# Mutating a minibinder against a bacterial ACT domain-containing protein

Target, a bacterial ACT domain-containing protein: MTIDHTAPHWLVTVTGADKPGIIAAIATVLAENEVDVEDVSMTRLSGNFAMILLARGGNEAALRRHLIATAGQLEMKIHLESASSDVSSAEPNAFISAAGPNRVGIVAGISRALADHDVNIIEMSTRLLERTRVPVYLVQIECRLEGEWSQVADALASVAEKLGIDLRFEPMQSSDL

Starting binder: RRRRRRRRRRRALREFVTLYYEIKYNDDPDDDELDELRRIYDRAPPSDKKYFLSYFDDYRRRR

Structure prediction before any mutation:
Amino acid sequence: MTIDHTAPHWLVTVTGADKPGIIAAIATVLAENEVDVEDVSMTRLSGNFAMILLARGGNEAALRRHLIATAGQLEMKIHLESASSDVSSAEPNAFISAAGPNRVGIVAGISRALADHDVNIIEMSTRLLERTRVPVYLVQIECRLEGEWSQVADALASVAEKLGIDLRFEPMQSSDL
Amino acid sequence: RRRRRRRRRRRALREFVTLYYEIKYNDDPDDDELDELRRIYDRAPPSDKKYFLSYFDDYRRRR
């Protein structure tokens, strides 16, 4: 079976209260509609579920109808949108780590500095480090710069100085594999 | 396969950086803590080592 490059591409989003069986129900509907799942990002936060997935194929009308029914059964919000096939081509080329005992403003300061220079955040994770002398809030960001490296570095250094945090900004190069 | 390997590499970097900050903010690093960073660095695939090196050099210079 060859991949049909002209098949429709979808962005499916799912949000609501976390419960068992959400992924199974969504995956079943997609499989029954002959939709191939290309990529998934899912998270759970304090009893809330959120998932975004990219998919290919199927019949739009049937898929939409079945997803609407499933959303009702799960008591979830599910949206289906057409998607560009090149959404998955963005690769990070920069990495940021920031750490400090005071969590206030770290994400806001860093994300604003990046946004001011049109830098997209591709992935972000946060973690509270509790085995340290005092609890430390760690933020790690993967992003993609299309230039302005020194200007972004200066902006991030200013954020780090203002907030009194330990921040590093590093190029992140792909290697041949 | 290539996309999966790149995601694993980025996860490894994030875990290395997590350990770096855990050690940095726990106490002044001692030789045992630096050895653990070194072991993780040494086990990393060659393509990941240049990303780890900037963090690891910070401790190496302070020894």
């Amino acid at each position: 079976m060859t991949i049909d490059h002209t098949a429709p591409h979808w962005l499916v989003t799912v949000t609501g209260a976390d419960k068992p069986g959400i992924i199974a129900a969504i995956a079943t509907v997609l499989a029954e509609n002959e939709v191939d799942v290309e990529d998934v990002s899912m998270t759970r936060l304090s009893g809330n579920f959120a998932m975004i997935l990219l998919a290919r194929g199927g019949n739009e009308a049937a898929l939409r109808r079945h997803l609407i029914a499933t959303a009702g059964q799960l008591e979830m919000k599910i949206h289906l949108e057409s998607a560009s096939s090149d959404v998955s081509s963005a690769e990070p080329n920069a990495f940021i780590s920031a750490a400090g005992p005071n969590r206030v403003g770290i994400v806001a300061g860093i994300s604003r500095a990046l946004a001011d220079h049109d830098v997209n955040i591709i992935e972000m994770s946060t973690r509270l480090l509790e085995r340290t002398r005092v609890p430390v809030y760690l933020v790690q960001i993967e992003c993609r710069l299309e230039g302005e490296w020194s200007q972004v570095a200066d902006a991030l250094a200013s954020v780090a100085e203002k907030l009194g945090i330990d921040l590093r900004f590093e190029p992140m190069q792909s290697s041949d594999l | 396969r290539r996309r999966r390997r790149r995601r694993r590499r980025r996860r490894a970097l994030r875990e290395f950086v997590t350990l770096y900050y855990e050690i940095k903010y726990n106490d002044d690093p001692d030789d045992d803590e630096l050895d653990e960073l070194r072991r993780i660095y040494d086990r990393a695939p060659p393509s990941d080592k240049k990303y780890f090196l900037s963090y690891f050099d910070d401790y190496r210079r302070r020894r």

The structures here are modeled, so every effect on binding is a prediction rather than a measurement.

## Variant 1

Binder Arg9 rests against target Leu177, while Asn26 grazes the target's Arg131–Arg133 loop. What follows from mutating arginine 9 to asparagine and asparagine 26 to serine?

Result: Predicted binding is essentially unchanged, so the starting design remains the current lead. Asn9 has no stable contact and Ser26 only brushes target Arg133, suggesting that neither original side chain contributes much.

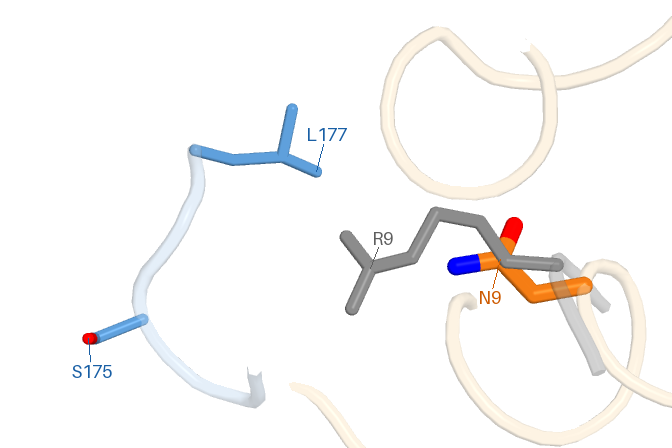
Arginine 9 to asparagine near target Ser175 and Leu177, with the old side chain gray, the new one orange and target residues blue. In every panel, a dashed line is a polar contact in that particular model; only those that persist from model to model count as bonds in the text.

## Variant 2

Binder Thr18 touches target Arg127 and Leu138 and hydrogen-bonds to Gln140. Tyr21 covers target Ser97, Ala99, Leu138 and Asp166, hydrogen-bonding to Ser97, while Glu33 is unengaged. How do threonine 18 to glutamate, tyrosine 21 to phenylalanine and glutamate 33 to isoleucine fare?

Result: The trio is predicted to boost binding and becomes the current lead. Glu18 forms a salt bridge with target Arg127, Phe21 keeps the ring's packing without the hydroxyl, and Ile33 meets target Arg131. Any of them could be responsible.

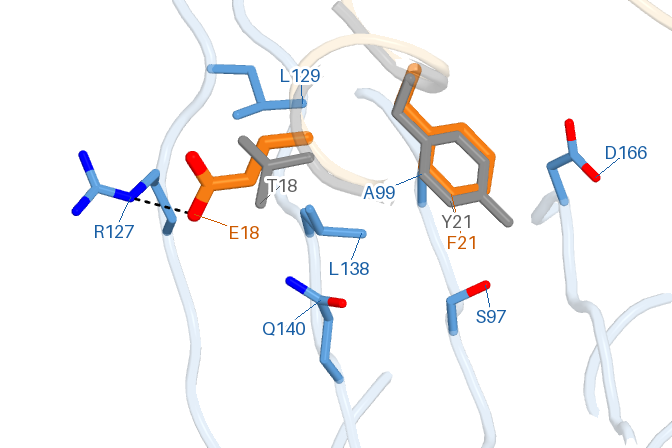
Tyrosine 21 to phenylalanine and threonine 18 to glutamate, with target Ser97, Arg127 and Leu138.

## Variant 3

Binder Tyr25 packs against target Thr132 and Val136 and hydrogen-bonds to the Ala99 backbone. Asn26 bonds to target Arg131's backbone, and Tyr51 contacts target Met172, Gln173 and Asp176. What about tyrosine 25 to lysine, asparagine 26 to lysine and tyrosine 51 to alanine?

Result: These mutations are predicted to diminish binding sharply, and no reliable complex emerges. Two lysines beside an arginine-bearing target loop may be repelled, and two rings are lost.

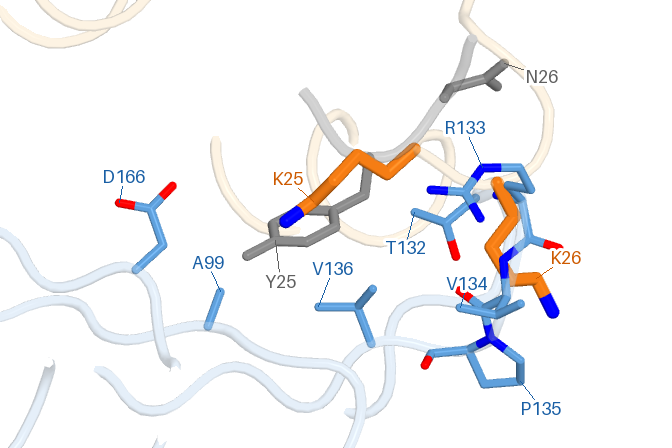
Tyrosine 25 to lysine and asparagine 26 to lysine, overlaid on the earlier design's pose near target Thr132, Arg133 and Val136.

## Variant 4

Binder Arg3 pairs with target Asp39, Phe21 covers the patch around target Ala99, and Tyr55 contacts target Ser97 and Arg168. What happens with arginine 3 to lysine, phenylalanine 21 to leucine and tyrosine 55 to leucine?

Result: The variant is predicted to diminish binding greatly. Lys3 loses the salt bridge, Leu21 misses target Ser97 and Asp166, and Leu55 cannot hydrogen-bond to Ser97. Leucines probably cover this strand surface less well than flat rings.

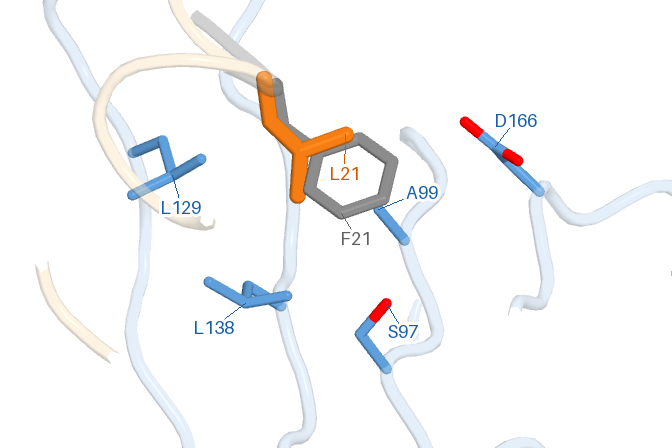
Phenylalanine 21 to leucine, with target Ser97, Ala99 and Leu138.

## Variant 5

Binder Glu22 lies against target Leu129, Arg131 and Thr132, pairing with the arginine. Lys24 pairs with target Asp166, and Glu36 skims Arg131. What do glutamate 22 to isoleucine, lysine 24 to aspartate and glutamate 36 to arginine do?

Result: Binding is predicted to hold steady, and the current lead stays. Ile22 preserves the packing while binder Asp30 and Asp32 pair with target Arg131. Arg36 makes no lasting contact. Asp24 faces the like-charged target Asp166, possibly canceling a gain.

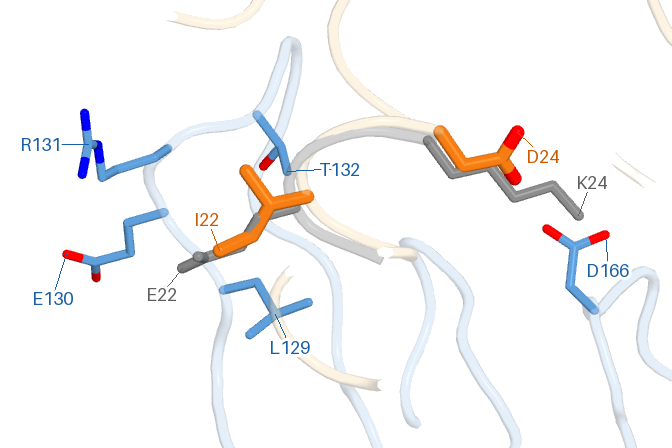
Glutamate 22 to isoleucine and lysine 24 to aspartate, with target Leu129, Arg131 and Asp166.

## Variant 6

Binder Leu13 sits on target Phe95, while Glu22 and Tyr25 both touch target Thr132. How does the design respond to leucine 13 to phenylalanine, glutamate 22 to aspartate and tyrosine 25 to leucine?

Result: With no dependable pose, the set is predicted to diminish binding severely. Shortening two neighboring side chains may loosen the hold on the target loop, though Phe13 could also contribute.

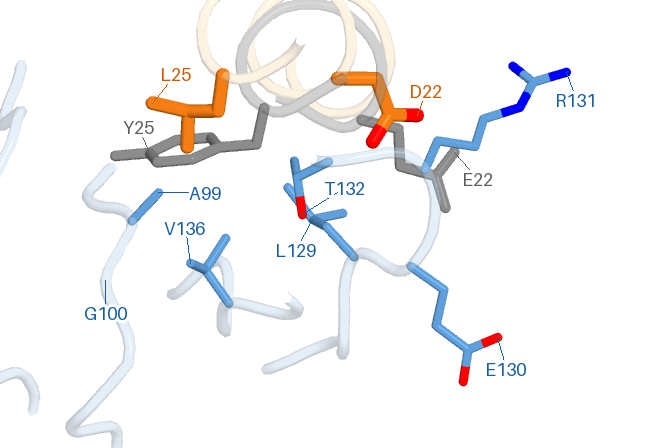
Tyrosine 25 to leucine and glutamate 22 to aspartate, with target Arg131, Thr132 and Val136.

## Variant 7

Binder Phe21 spans target Ser97, Ala99, Leu138 and Asp166. Asp27 pairs with target Arg133, and Glu36 grazes Arg131. What comes of phenylalanine 21 to methionine, aspartate 27 to alanine and glutamate 36 to aspartate?

Result: Together they are predicted to diminish binding. Met21 packs only against target Ala99, Ala27 gives up the salt bridge, and Asp36 remains peripheral. Either loss could explain the decline.

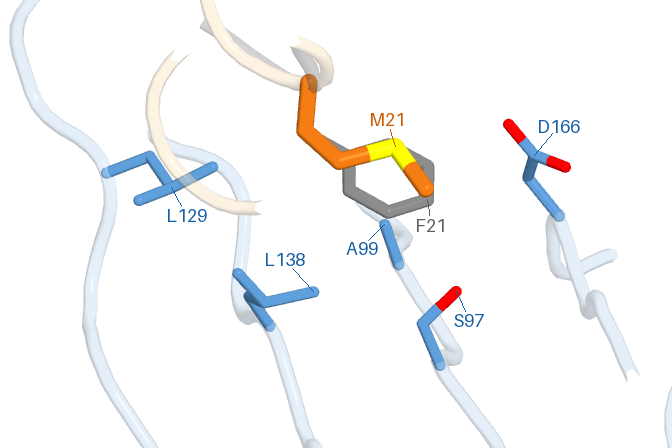
Phenylalanine 21 to methionine, with target Ser97, Ala99 and Leu138.

## Variant 8

Binder Phe21 touches target Ala99 and Leu138, and Glu22 touches target Leu129 and Arg131. What is the effect of phenylalanine 21 to glutamine with glutamate 22 to aspartate?

Result: The pair is predicted to diminish binding drastically, leaving no credible pose. Polar glutamine probably suits the largely nonpolar patch poorly, and aspartate has less reach than glutamate.

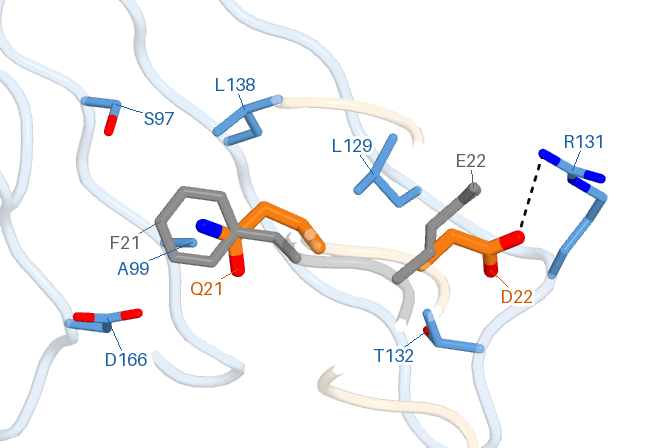
Phenylalanine 21 to glutamine and glutamate 22 to aspartate, with target Ala99, Arg131 and Leu138.

## Variant 9

The same binder residues contact target Leu138 and Arg131, respectively. What if phenylalanine 21 to methionine accompanies glutamate 22 to aspartate?

Result: This too is predicted to diminish binding steeply, with the binder's placement unresolved. Met21 costs less in variant 7, which points to Asp22 as an added liability despite its unchanged charge.

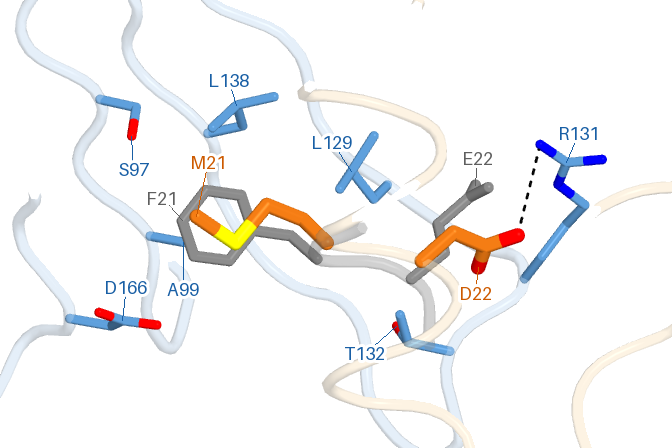
Phenylalanine 21 to methionine and glutamate 22 to aspartate, with target Ala99, Leu129 and Arg131.

## Variant 10

Binder Glu22 lies along target Leu129, Arg131 and Thr132, while Asp58 barely reaches target Arg168. How do glutamate 22 to tryptophan and aspartate 58 to lysine perform?

Result: They are predicted to diminish binding markedly. Trp22 trades the packing and salt bridge for a hydrogen bond to target Glu130's backbone, binder Ile33 leaves target Arg131, and Lys58 finds no partner. Tryptophan may be too bulky here.

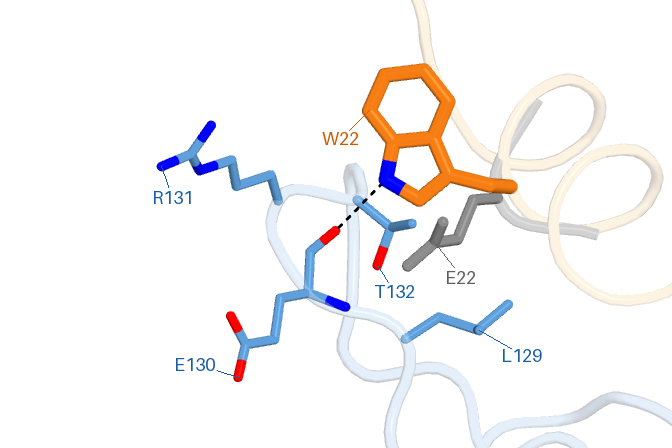
Glutamate 22 to tryptophan, with target Leu129, Glu130 and Arg131.

## Variant 11

Binder Leu13 contacts target Phe95, Tyr20 brushes target Arg168, and Glu22 pairs with target Arg131. What about leucine 13 to histidine, tyrosine 20 to aspartate and glutamate 22 to valine?

Result: The combination is predicted to diminish binding, although His13 and Val22 keep their packing partners and Asp20 pairs with target Arg168. Val22 lacks the salt bridge and binder Val17 loses target Leu138 and Gln140, but the cause is unclear.

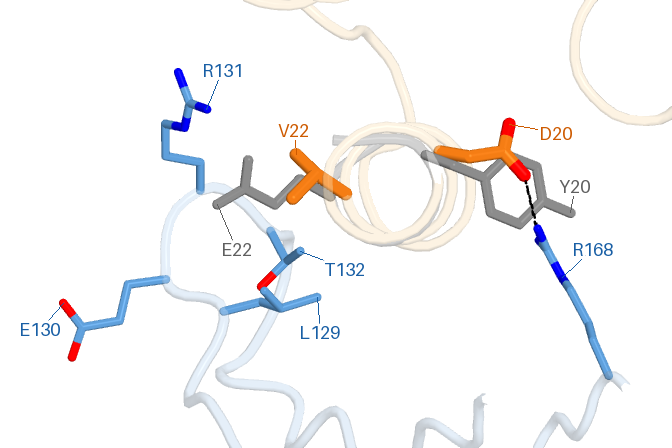
Glutamate 22 to valine and tyrosine 20 to aspartate, with target Leu129, Arg131 and Arg168.

## Variant 12

Binder Arg6 contacts target Glu91 and Leu177, Phe21 covers the Ala99 patch, and Ile33 touches target Arg131. What follows from arginine 6 to glutamine, phenylalanine 21 to leucine and isoleucine 33 to leucine?

Result: These changes are predicted to diminish binding. Leu33 keeps its contact, but Gln6 forfeits the salt bridge to target Glu91, and Leu21 reaches only target Ala99 and Leu138. Again, the ring seems to fit better.

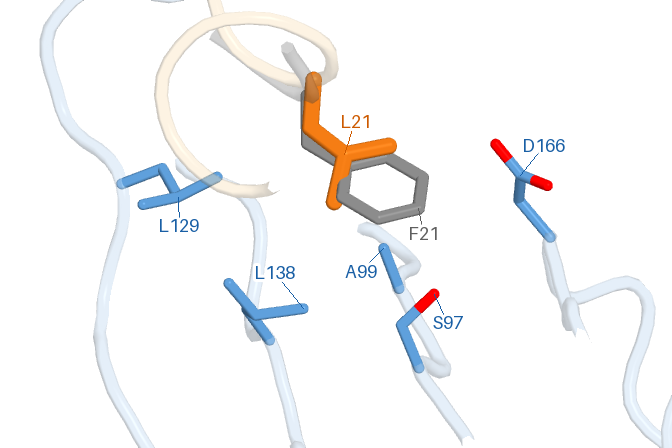
Phenylalanine 21 to leucine, with target Ala99, Leu138 and Asp166.

## Variant 13

Binder Glu22 pairs with target Arg131, Asn26 bonds to that arginine's backbone, and Asp35 has no steady partner. How do glutamate 22 to isoleucine, asparagine 26 to serine and aspartate 35 to alanine fare?

Result: This variant is predicted to boost binding and becomes the current lead. Ile22 retains the packing, Ser26 retains the hydrogen bond, and Ala35 stays unengaged. Binder Asp30 and Asp32 pair with target Arg131, as in variant 5, but here Lys24 is intact, which may explain the difference.

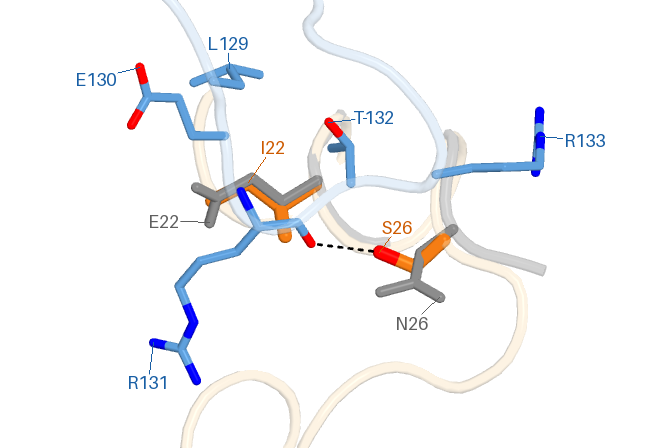
Glutamate 22 to isoleucine and asparagine 26 to serine, with target Leu129, Arg131 and Thr132.

## Variant 14

Binder Leu34 makes no lasting target contact, while Tyr51 rests on target Pro171 and Met172 and bonds to the Pro171 and Gln173 backbones. What do leucine 34 to valine and tyrosine 51 to aspartate do?

Result: The two are predicted to boost binding and are carried forward in the current lead. Val34 remains unengaged, and Asp51 touches target Met172 and keeps the Gln173 bond. Binder Leu13 gains target Met172 and Tyr20 bonds to target Arg168, so the helices may settle better, though neither mutation is isolated.

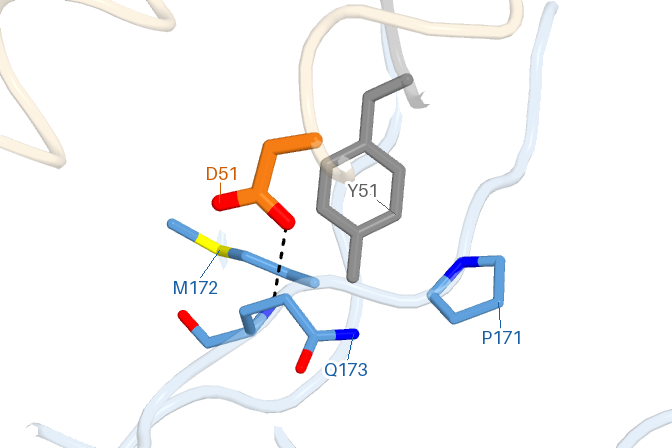
Tyrosine 51 to aspartate, with target Pro171, Met172 and Gln173.

## Variant 15

Binder Ser26 hydrogen-bonds to target Arg131's backbone, and Lys50 skims target Gln173. What happens with serine 26 to tyrosine and lysine 50 to glycine?

Result: This pairing is predicted to diminish binding. Tyr26 swaps the hydrogen bond for packing on target Leu129, Arg131 and Thr132, apparently crowding binder Glu18 and Ile22 off Leu129. Gly50 has no stable contact and may weaken its helix.

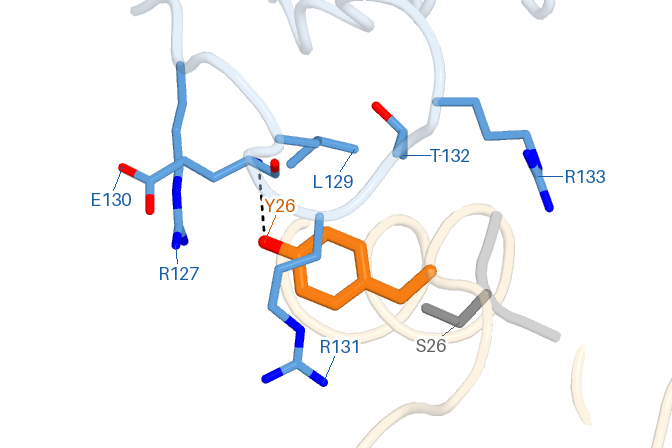
Serine 26 to tyrosine, with target Leu129, Arg131 and Thr132.

## Variant 16

Binder Ile22 contacts target Leu129, Arg131 and Thr132. Tyr25 touches target Val136 and bonds to Asp166, while Tyr55 contacts target Phe95, Ser97, Arg168 and Glu170. What about isoleucine 22 to leucine, tyrosine 25 to valine and tyrosine 55 to glutamate?

Result: No trustworthy complex forms, and the mutations are predicted to diminish binding heavily. Losing two rings probably removes much of the packing, and Glu55 may repel target Glu170.

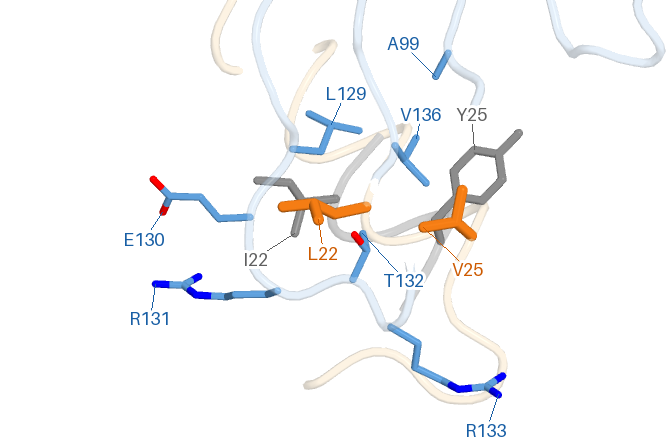
Tyrosine 25 to valine and isoleucine 22 to leucine, with target Leu129, Thr132 and Val136.

## Variant 17

Binder Leu13 touches target Phe95 and Met172, Arg14 pairs with target Glu142, and Phe21 covers target Ala99 and Leu138. What comes of leucine 13 to phenylalanine, arginine 14 to threonine and phenylalanine 21 to glutamine?

Result: The trio is predicted to diminish binding substantially and yields no convincing pose. Gln21 is again suspect, but so are the missing charge and the bulkier Phe13.

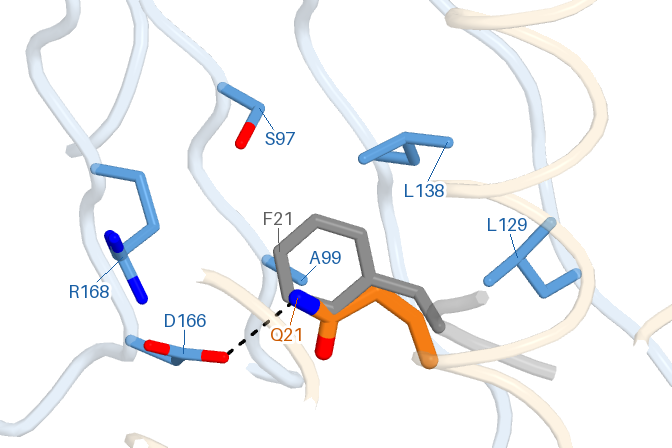
Phenylalanine 21 to glutamine, with target Ala99, Leu138 and Asp166.

## Variant 18

Binder Tyr25 contacts target Thr132, Arg133, Val136 and Asp166, and Ile33 leans on target Arg131. How do tyrosine 25 to aspartate and isoleucine 33 to tryptophan perform?

Result: They are predicted to diminish binding sharply, with the pose left uncertain. Aspartate would replace a packing ring with negative charge near target Asp166, and tryptophan may crowd the loop.

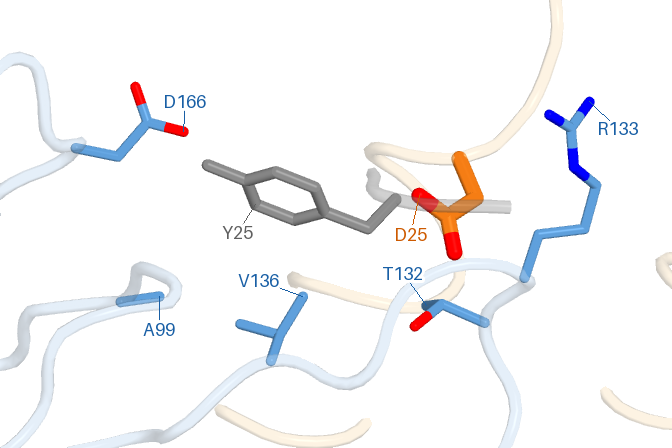
Tyrosine 25 to aspartate, with target Thr132, Val136 and Asp166.

## What the predictions favor

Variant 14 is the best overall, with a confidently modeled interface and far better predicted binding than the start.

Final binder: RRRRRRRRRRRALREFVELYFIIKYSDDPDDDIVAELRRIYDRAPPSDKKDFLSYFDDYRRRR

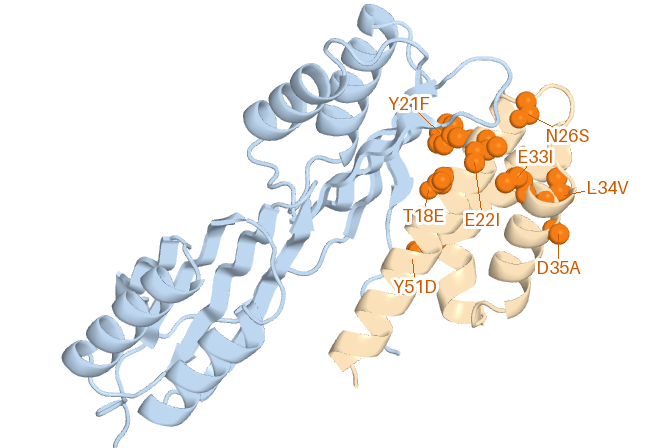
The final complex, with the target pale blue, the binder pale orange and side chains that differ from the start as orange spheres.

Because the mutations come in groups, these preferences are inferences. The predictions favor aromatic rings at three binder positions: Phe21 over target Ala99 and Leu138, Tyr25 against Thr132 and Val136, and Tyr55 by Phe95 and Ser97. Medium-sized nonpolar side chains suit binder positions 13, on target Phe95, and 22 and 33, by target Arg131. Position 26 suits a small hydrogen-bonding residue, and 51 needs no ring.

Complementary charges surround this core. Binder Arg6, Arg10, Arg14 and Lys24 meet target Glu91, Glu142 and Asp166, while binder Glu18, Asp27, Asp30 and Asp32 meet target Arg127, Arg131 and Arg133.

The predictions disfavor nonaromatic residues at binder positions 21, 25 and 55, aspartate or tryptophan at 22, large side chains at 26, and negative charge facing target Asp166.